Q: The target is the Cache domain of methyl-accepting chemotaxis protein McpA from Pseudomonas putida.

Target sequence: NTIRQNIEASVQQSGALTASSVQNWMSGRILVLENLAQDIGQQGAGDTLAGLIEQPSYTRNFLFTYLGQANGEFTQRPDAQMPAGYDPRQRPWYGAAANAGQTVLTAPYQGAVGGLMVTIATPVKSKRNGELIGVVGGDVTLDTLVEIINSVDFGGIGHAFLADANGQVIVSPNKDQVMKNLKDIYPGSNLRVAAGMQDVTLDGQDRIISFAPVAGLPSAQWYIG

Starting binder: MPLTKEELAEKIDELQYVNAGEPNHEQRGIDLFQEALRSGFSFREVTEAYRAVMEANRAARAQ

Predicted starting complex, target first:
Amino acid sequence: NTIRQNIEASVQQSGALTASSVQNWMSGRILVLENLAQDIGQQGAGDTLAGLIEQPSYTRNFLFTYLGQANGEFTQRPDAQMPAGYDPRQRPWYGAAANAGQTVLTAPYQGAVGGLMVTIATPVKSKRNGELIGVVGGDVTLDTLVEIINSVDFGGIGHAFLADANGQVIVSPNKDQVMKNLKDIYPGSNLRVAAGMQDVTLDGQDRIISFAPVAGLPSAQWYIG
Amino acid sequence: MPLTKEELAEKIDELQYVNAGEPNHEQRGIDLFQEALRSGFSFREVTEAYRAVMEANRAARAQ
């Protein structure tokens, strides 16, 4: 009926807008980090490195901005006391970017000093000889993702959560769902993480869910639902 | 039992510095994050708690 059609259209539109907002925000941060990687590749990892990394044009975009070098050296701004035995080359962001040979966005992981985060990471090659200097990373906190998602108004009809293609919930207005899988949250629901509208029964109540893919994320498949 | 702010800080320090090398570090981090949210901390409050522990460890080293 017309009322149902209006609700479905509103939910779908708000979800798509939210996915686009996440995409646009992340695309900007990817470009910033890639520019930093190019600057490091040009200047090298010498005496100017810390001054380059700490420039506000880079650091205001991330919780932490850093370079992990292939030789094991680590430079981060803001500076932190790292845990004993810290080796950037053993961290998820380093391996992901170095192995891909291009910019990646990690799945959520436990940061060494900053809690749960996702990281945009990109390899840095020397402009002189093409050898790998290391991996540049920029951390994005889950509260930043919450802020982006909450900036979209659902008109009091619904709310949005962020999940990956495997059903893991990354952020949600229901805090009990964070970092849990939709299959475990709603057992027996037959909910599928795939683009489009679904009518499902969740916790004994009928719901309309629209999954909008977040396009353009390197090595990540995120959906707004 | 909900975590107090002080208990959260103690658990963060144990996770990140005291017991950083223990097995299942990744899952322990996820579990603590979820416990903090269940205790009523916002995402921002949890981020701030991690930062505060980081700053305390940095300050202790400088002295």

A: All structures and binding outcomes here are computed, not measured.

Q: The first candidate changes the binder by p.Leu15Thr/p.Ile30Met/p.Gly40Trp/p.Thr47Arg. Leu15 and Gly40 graze target Gln110 and Lys175, Ile30 rests against target Met179, and Thr47 hydrogen-bonds to target Asp143. True or false: it binds less tightly than the starting template.

A: True, far less tightly, as predicted. No reliable pose emerges, and no single change can be blamed.

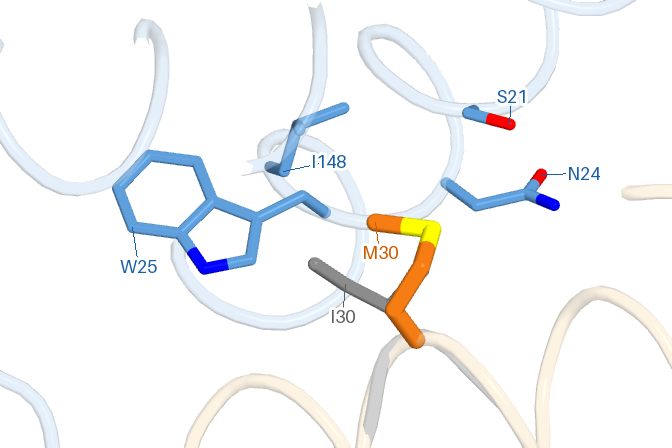
Binder p.Ile30Met near target Ser21, Asn24, Trp25 and Ile148, with the old binder overlaid on the new pose (old side chain gray, new orange, target blue). In every panel, a dashed line is a polar contact in that particular model; the discussion ignores those that don't recur across predictions.

Q: In helix 3, binder Phe43 nestles among target Leu142, Asp143, Val146, Val171 and Val178. Does p.Phe43Met hold on as well?

A: Yes, about as well in the model, and the template stays. Methionine loses Val171 and Val178, though new contacts farther along the helix may compensate.

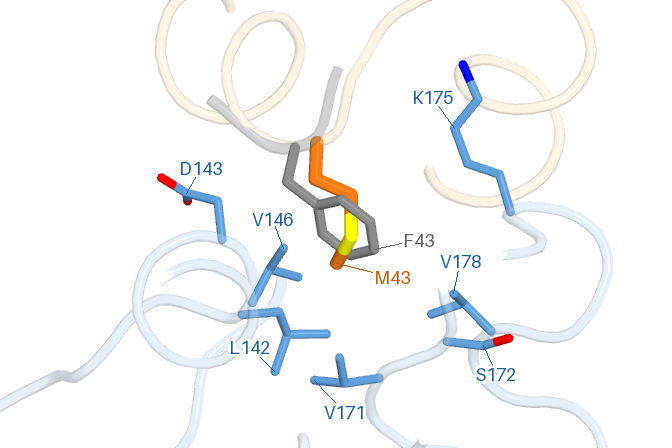
Binder p.Phe43Met among target Leu142, Val146, Val171 and Val178.

Q: Binder Gln16 and Gln34 hydrogen-bond to the target backbone at Gly111 and Val178. Phe33 meets target Leu116 and Leu142, and Tyr50 covers target Gly114 and Gly115. Would p.Gln16Tyr/p.Phe33Ile/p.Gln34Tyr/p.Tyr50Leu hurt?

A: Yes, it is predicted to hurt badly. The binder has no dependable placement, perhaps because several anchors change together.

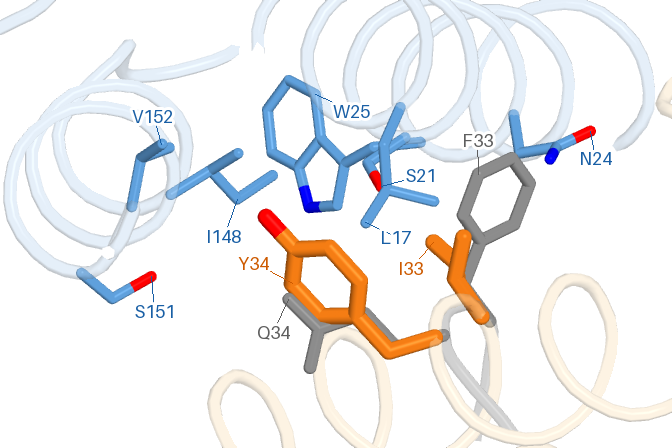
Binder p.Phe33Ile/p.Gln34Tyr near target Leu17, Trp25 and Ile148, with the old binder overlaid on the new pose.

Q: With those original contacts still in place, is p.Gln16Leu/p.Gln34Arg/p.Phe43Tyr/p.Tyr50His harmful or helpful?

A: Harmful, by prediction. Arg34 and Tyr43 add hydrogen bonds to the target backbone at Met179 and Ser172, and His50 stays on the glycines. However, Leu16 cannot bond to target Gly111, and binder Phe41 loses its backbone bond to target Lys175. The cause is not isolated.

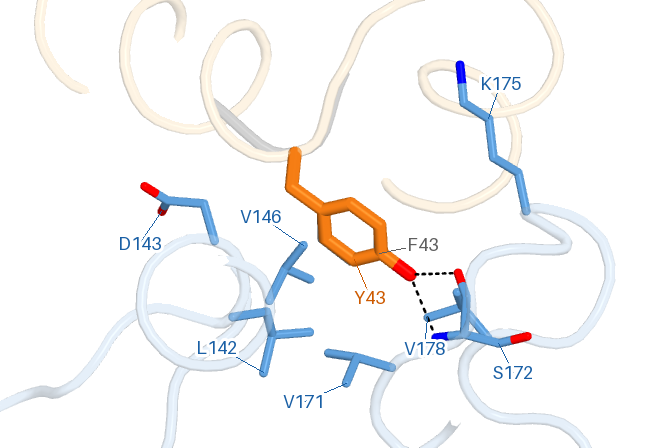
Binder p.Phe43Tyr beside target Val171, Ser172 and Val178.

Q: Binder Gln16, in helix 1, touches target Val113 besides bonding to Gly111. Rate p.Gln16Leu alone: helps, hurts, or neutral?

A: It helps predicted binding and becomes the template. Leucine gives up the hydrogen bond but keeps Val113, whose nonpolar side chain probably prefers a hydrophobic neighbor.

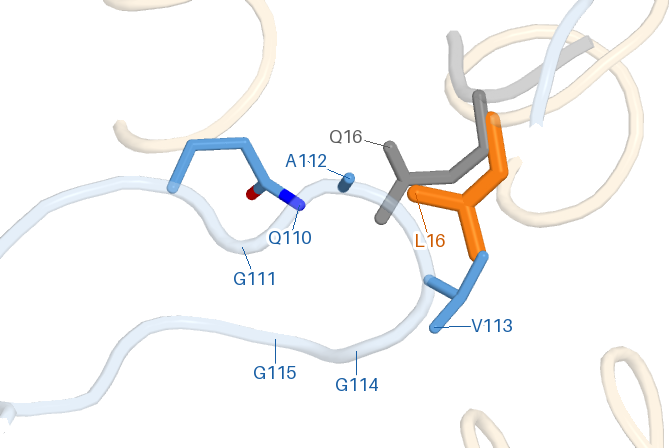
Binder p.Gln16Leu beside target Gly111 and Val113.

Q: Binder Leu37, in helix 2, lies against target Lys175 and Val178. True or false: p.Leu37Met binds less tightly than the template.

A: True, with a large predicted loss. Methionine keeps Lys175 but misses Val178, suggesting that leucine's branched shape matters here.

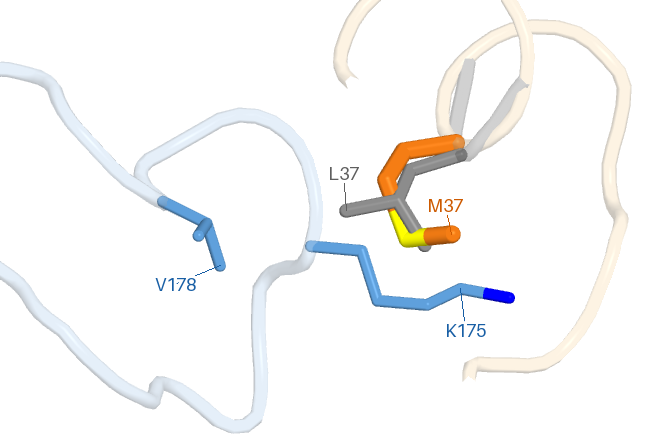
Binder p.Leu37Met with target Lys175 and Val178.

Q: Next is p.Glu26Gln/p.Phe33Tyr/p.Phe43Tyr/p.Met54Ser. Binder Glu26 contacts target Tyr109 and Gln110, both phenylalanines touch target Leu142, and Met54 meets target Phe64, Ala80 and Val113. Does this candidate hold on as well?

A: Yes, and even better in the model, so it becomes the template. Tyr43 keeps its hydrophobic neighbors, reaches target Lys175 and bonds to the backbone of target Ser172. Gln26 retains target Gln110, Tyr33 packs as before, and Ser54 only brushes target Val113. The added bond may contribute, but the changes share the credit.

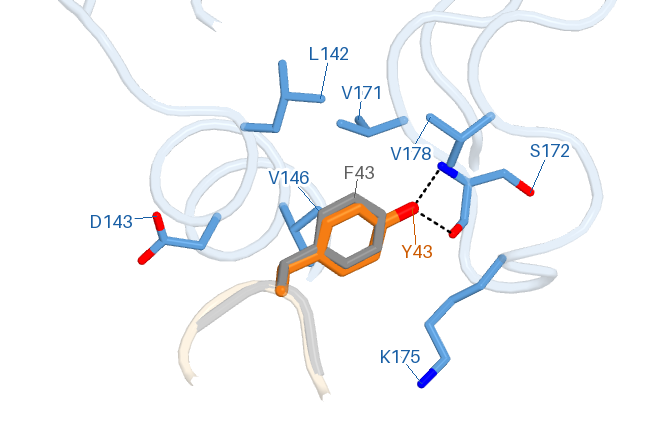
Binder p.Phe43Tyr among target Leu142, Ser172 and Lys175.

Q: Binder Tyr50, in helix 3, lies over target Gly114 and Gly115. Would p.Tyr50Thr hurt?

A: Yes, it is expected to hurt. Threonine reaches only Gly114. Glycines leave the backbone exposed, and a broad ring probably covers it better.

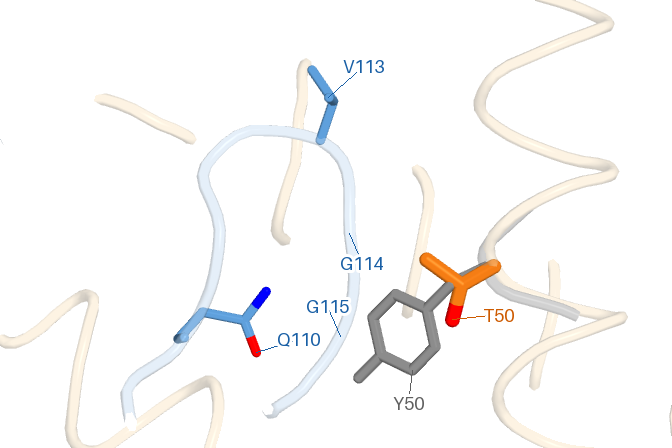
Binder p.Tyr50Thr beside target Gly114 and Gly115.

Q: In helix 2, binder His25 skims target Gln110, Gln26 bonds to that residue's backbone, and Tyr33 meets target Leu116 and Leu142. Tyr50 still covers the glycines. Is p.His25Phe/p.Gln26Glu/p.Tyr33Phe/p.Tyr50Phe harmful or helpful?

A: Harmful, as modelled. Yet Phe25 settles against target Gln110, Glu26 forms a salt bridge with target Arg91, and the other rings keep their partners. These contacts don't explain the loss.

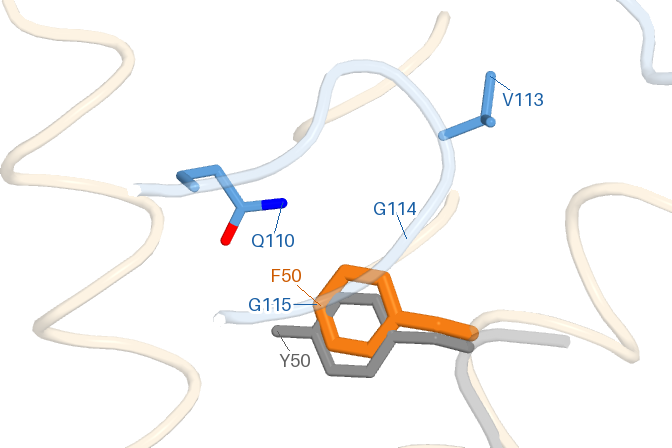
Binder p.Tyr50Phe near target Val113, Gly114 and Gly115.

Q: Another candidate changes binder Gln26 and Tyr33 again, along with Gln34, bonded to target Val178, and Ser54, just within reach of target Val113. How does p.Gln26Glu/p.Tyr33Phe/p.Gln34Ala/p.Ser54Phe rate?

A: It hurts predicted binding greatly. Phe54 packs against target Phe64, Pro78, Ala80 and Val113, but Ala34 makes no lasting contact and binder Tyr17 lets go of target Gln81. The lost hydrogen bonds may outweigh the new packing.

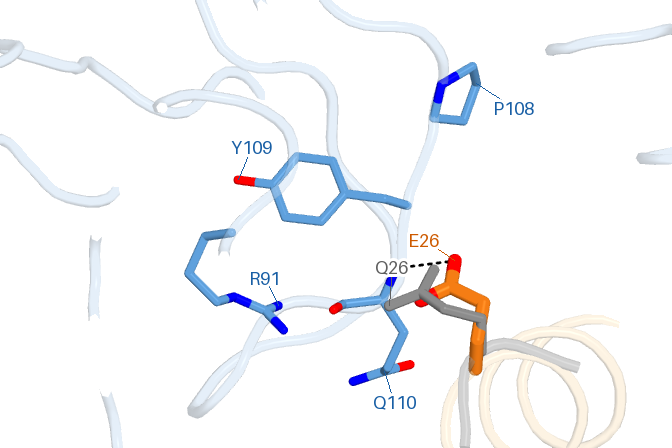
Binder p.Gln26Glu near target Arg91, Tyr109 and Gln110.

Q: Binder Thr47, in helix 3, hydrogen-bonds to target Asp143. True or false: p.Thr47Phe binds less tightly.

A: False; predicted binding is roughly equal, and threonine stays. The ring touches target Leu63, Thr141 and Asp143, apparently trading the bond for packing of similar worth.

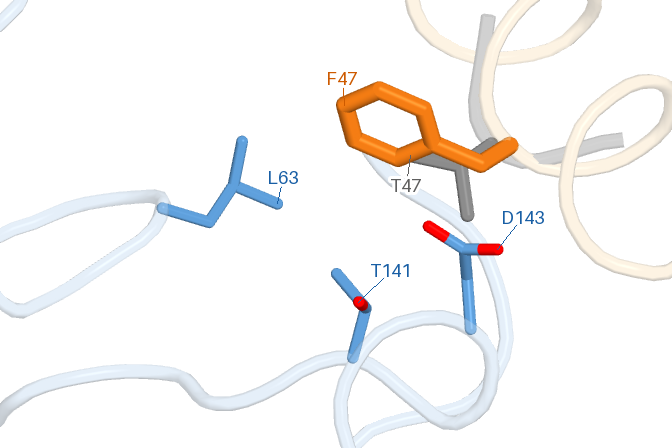
Binder p.Thr47Phe with target Leu63, Thr141 and Asp143.

Q: Binder Tyr33 sits against target Leu116 and Leu142. Does p.Tyr33Phe alone hold on as well?

A: Yes, just as well by prediction, so the template is unchanged. Phenylalanine keeps both leucines and adds target Val178. The hydroxyl seems dispensable.

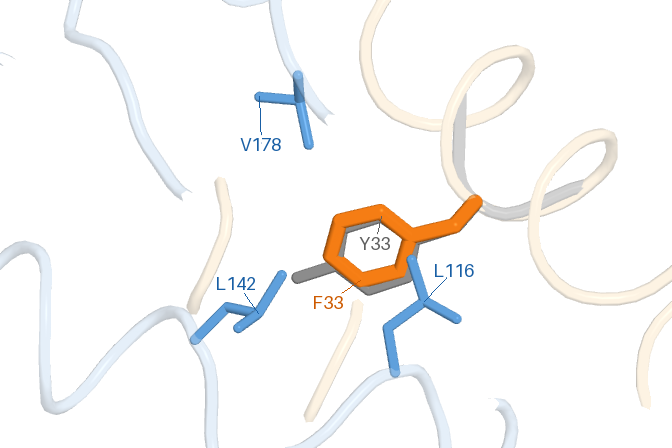
Binder p.Tyr33Phe with target Leu116, Leu142 and Val178.

Q: Binder Arg61, near the end of helix 3, leans on target Gln81. Would p.Arg61Ala hurt?

A: No, it is predicted to help slightly, and it joins the template. Alanine still touches Gln81, so the contacts offer no clear reason for the gain.

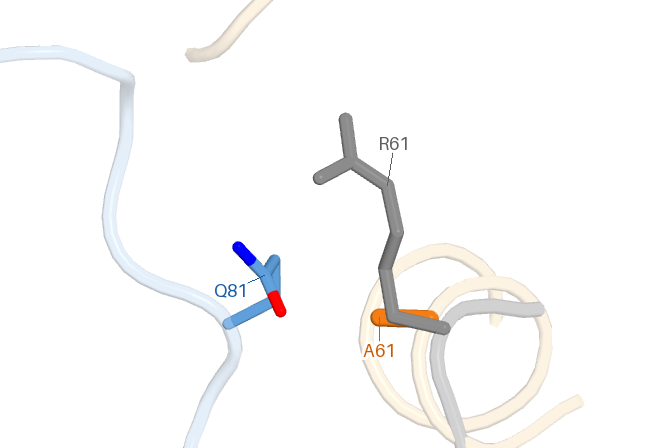
Binder p.Arg61Ala beside target Gln81.

Q: Binder His25 now brushes target Gln110 and Gly111, while Gln26, Tyr33 and Tyr50 keep their partners. Is p.His25Leu/p.Gln26Glu/p.Tyr33Phe/p.Tyr50Phe harmful or helpful?

A: Very harmful, in the model. Leu25 rests on target Gln110 and the other changed residues retain their contacts, but binder Leu15 and Tyr43 lose target Gln110 and Lys175, respectively. Since p.Tyr33Phe alone looks neutral, suspicion falls on the other changes or their combination.

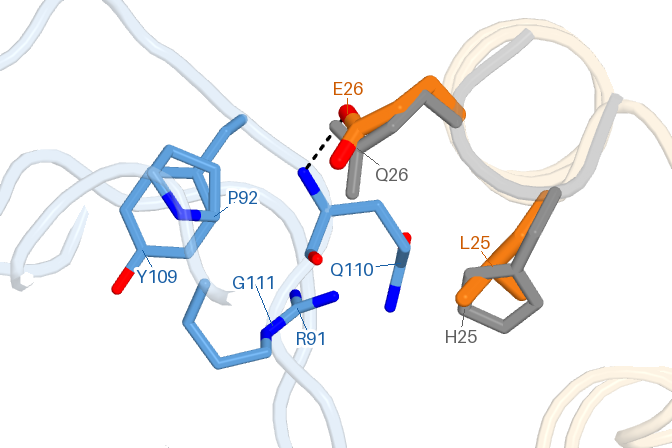
Binder p.His25Leu/p.Gln26Glu near target Arg91, Tyr109, Gln110 and Gly111.

Q: Binder Tyr43 occupies the target patch around Val146 and Val171 and bonds to target Ser172. Rate p.Tyr43Trp: helps, hurts, or neutral?

A: Neutral, as computed, so tyrosine stays. Tryptophan loses the bond but packs against the same residues, and its larger surface may make up the difference.

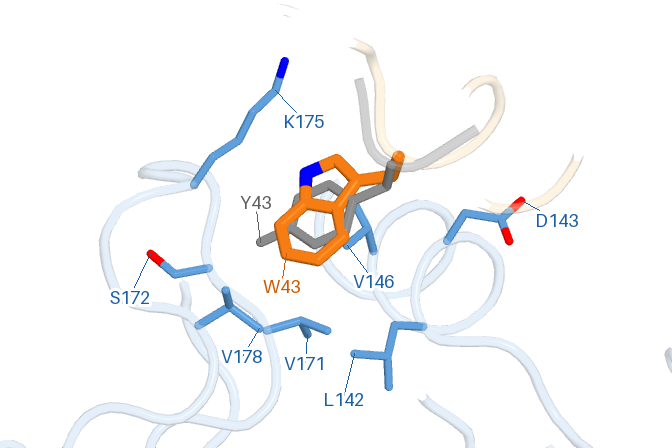
Binder p.Tyr43Trp among target Val146, Val171 and Ser172.

Q: Binder Arg44, in helix 3, forms a salt bridge with target Glu147. True or false: p.Arg44Lys binds less tightly.

A: False; modelled binding is about equal, and arginine stays. Lysine preserves the bridge, so either positive side chain seems to serve.

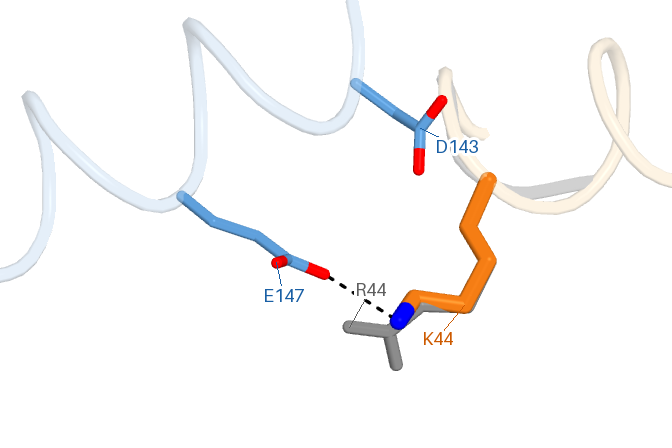
Binder p.Arg44Lys with target Asp143 and Glu147.

Q: Which design comes out best?

A: The template carrying p.Gln16Leu/p.Glu26Gln/p.Phe33Tyr/p.Phe43Tyr/p.Met54Ser/p.Arg61Ala. It is predicted to bind far better than the start, with a confidently modelled interface.

Final binder: MPLTKEELAEKIDELLYVNAGEPNHQQRGIDLYQEALRSGFSYREVTEAYRAVSEANRAAAAQ

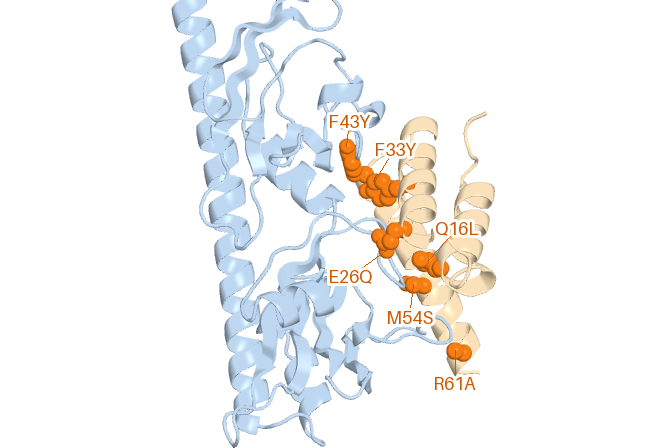
The final complex, with the target pale blue, the binder pale orange and side chains that differ from the start as orange spheres.

Q: What does this target want from a binder?

A: The predictions favor well-fitted hydrophobic packing: binder Leu16 against target Val113, Leu37 against target Lys175 and Val178, and Tyr50 over target Gly114 and Gly115. Binder position 33 accepts phenylalanine or tyrosine against target Leu116 and Leu142. Position 43 tolerates several bulky side chains, with tyrosine also bonding to target Ser172.

Around that core, the favored design bonds to the target backbone through binder Tyr17, Gln26 and Gln34, though none is tested alone. It also keeps a positive charge at binder position 44, facing target Glu147, and gains slightly from alanine at 61.

The predictions disfavor methionine at 37, threonine at 50, and combining a hydrophobic residue at 25 with Glu26 and Phe50. An added salt bridge or more packing does not by itself ensure better predicted binding.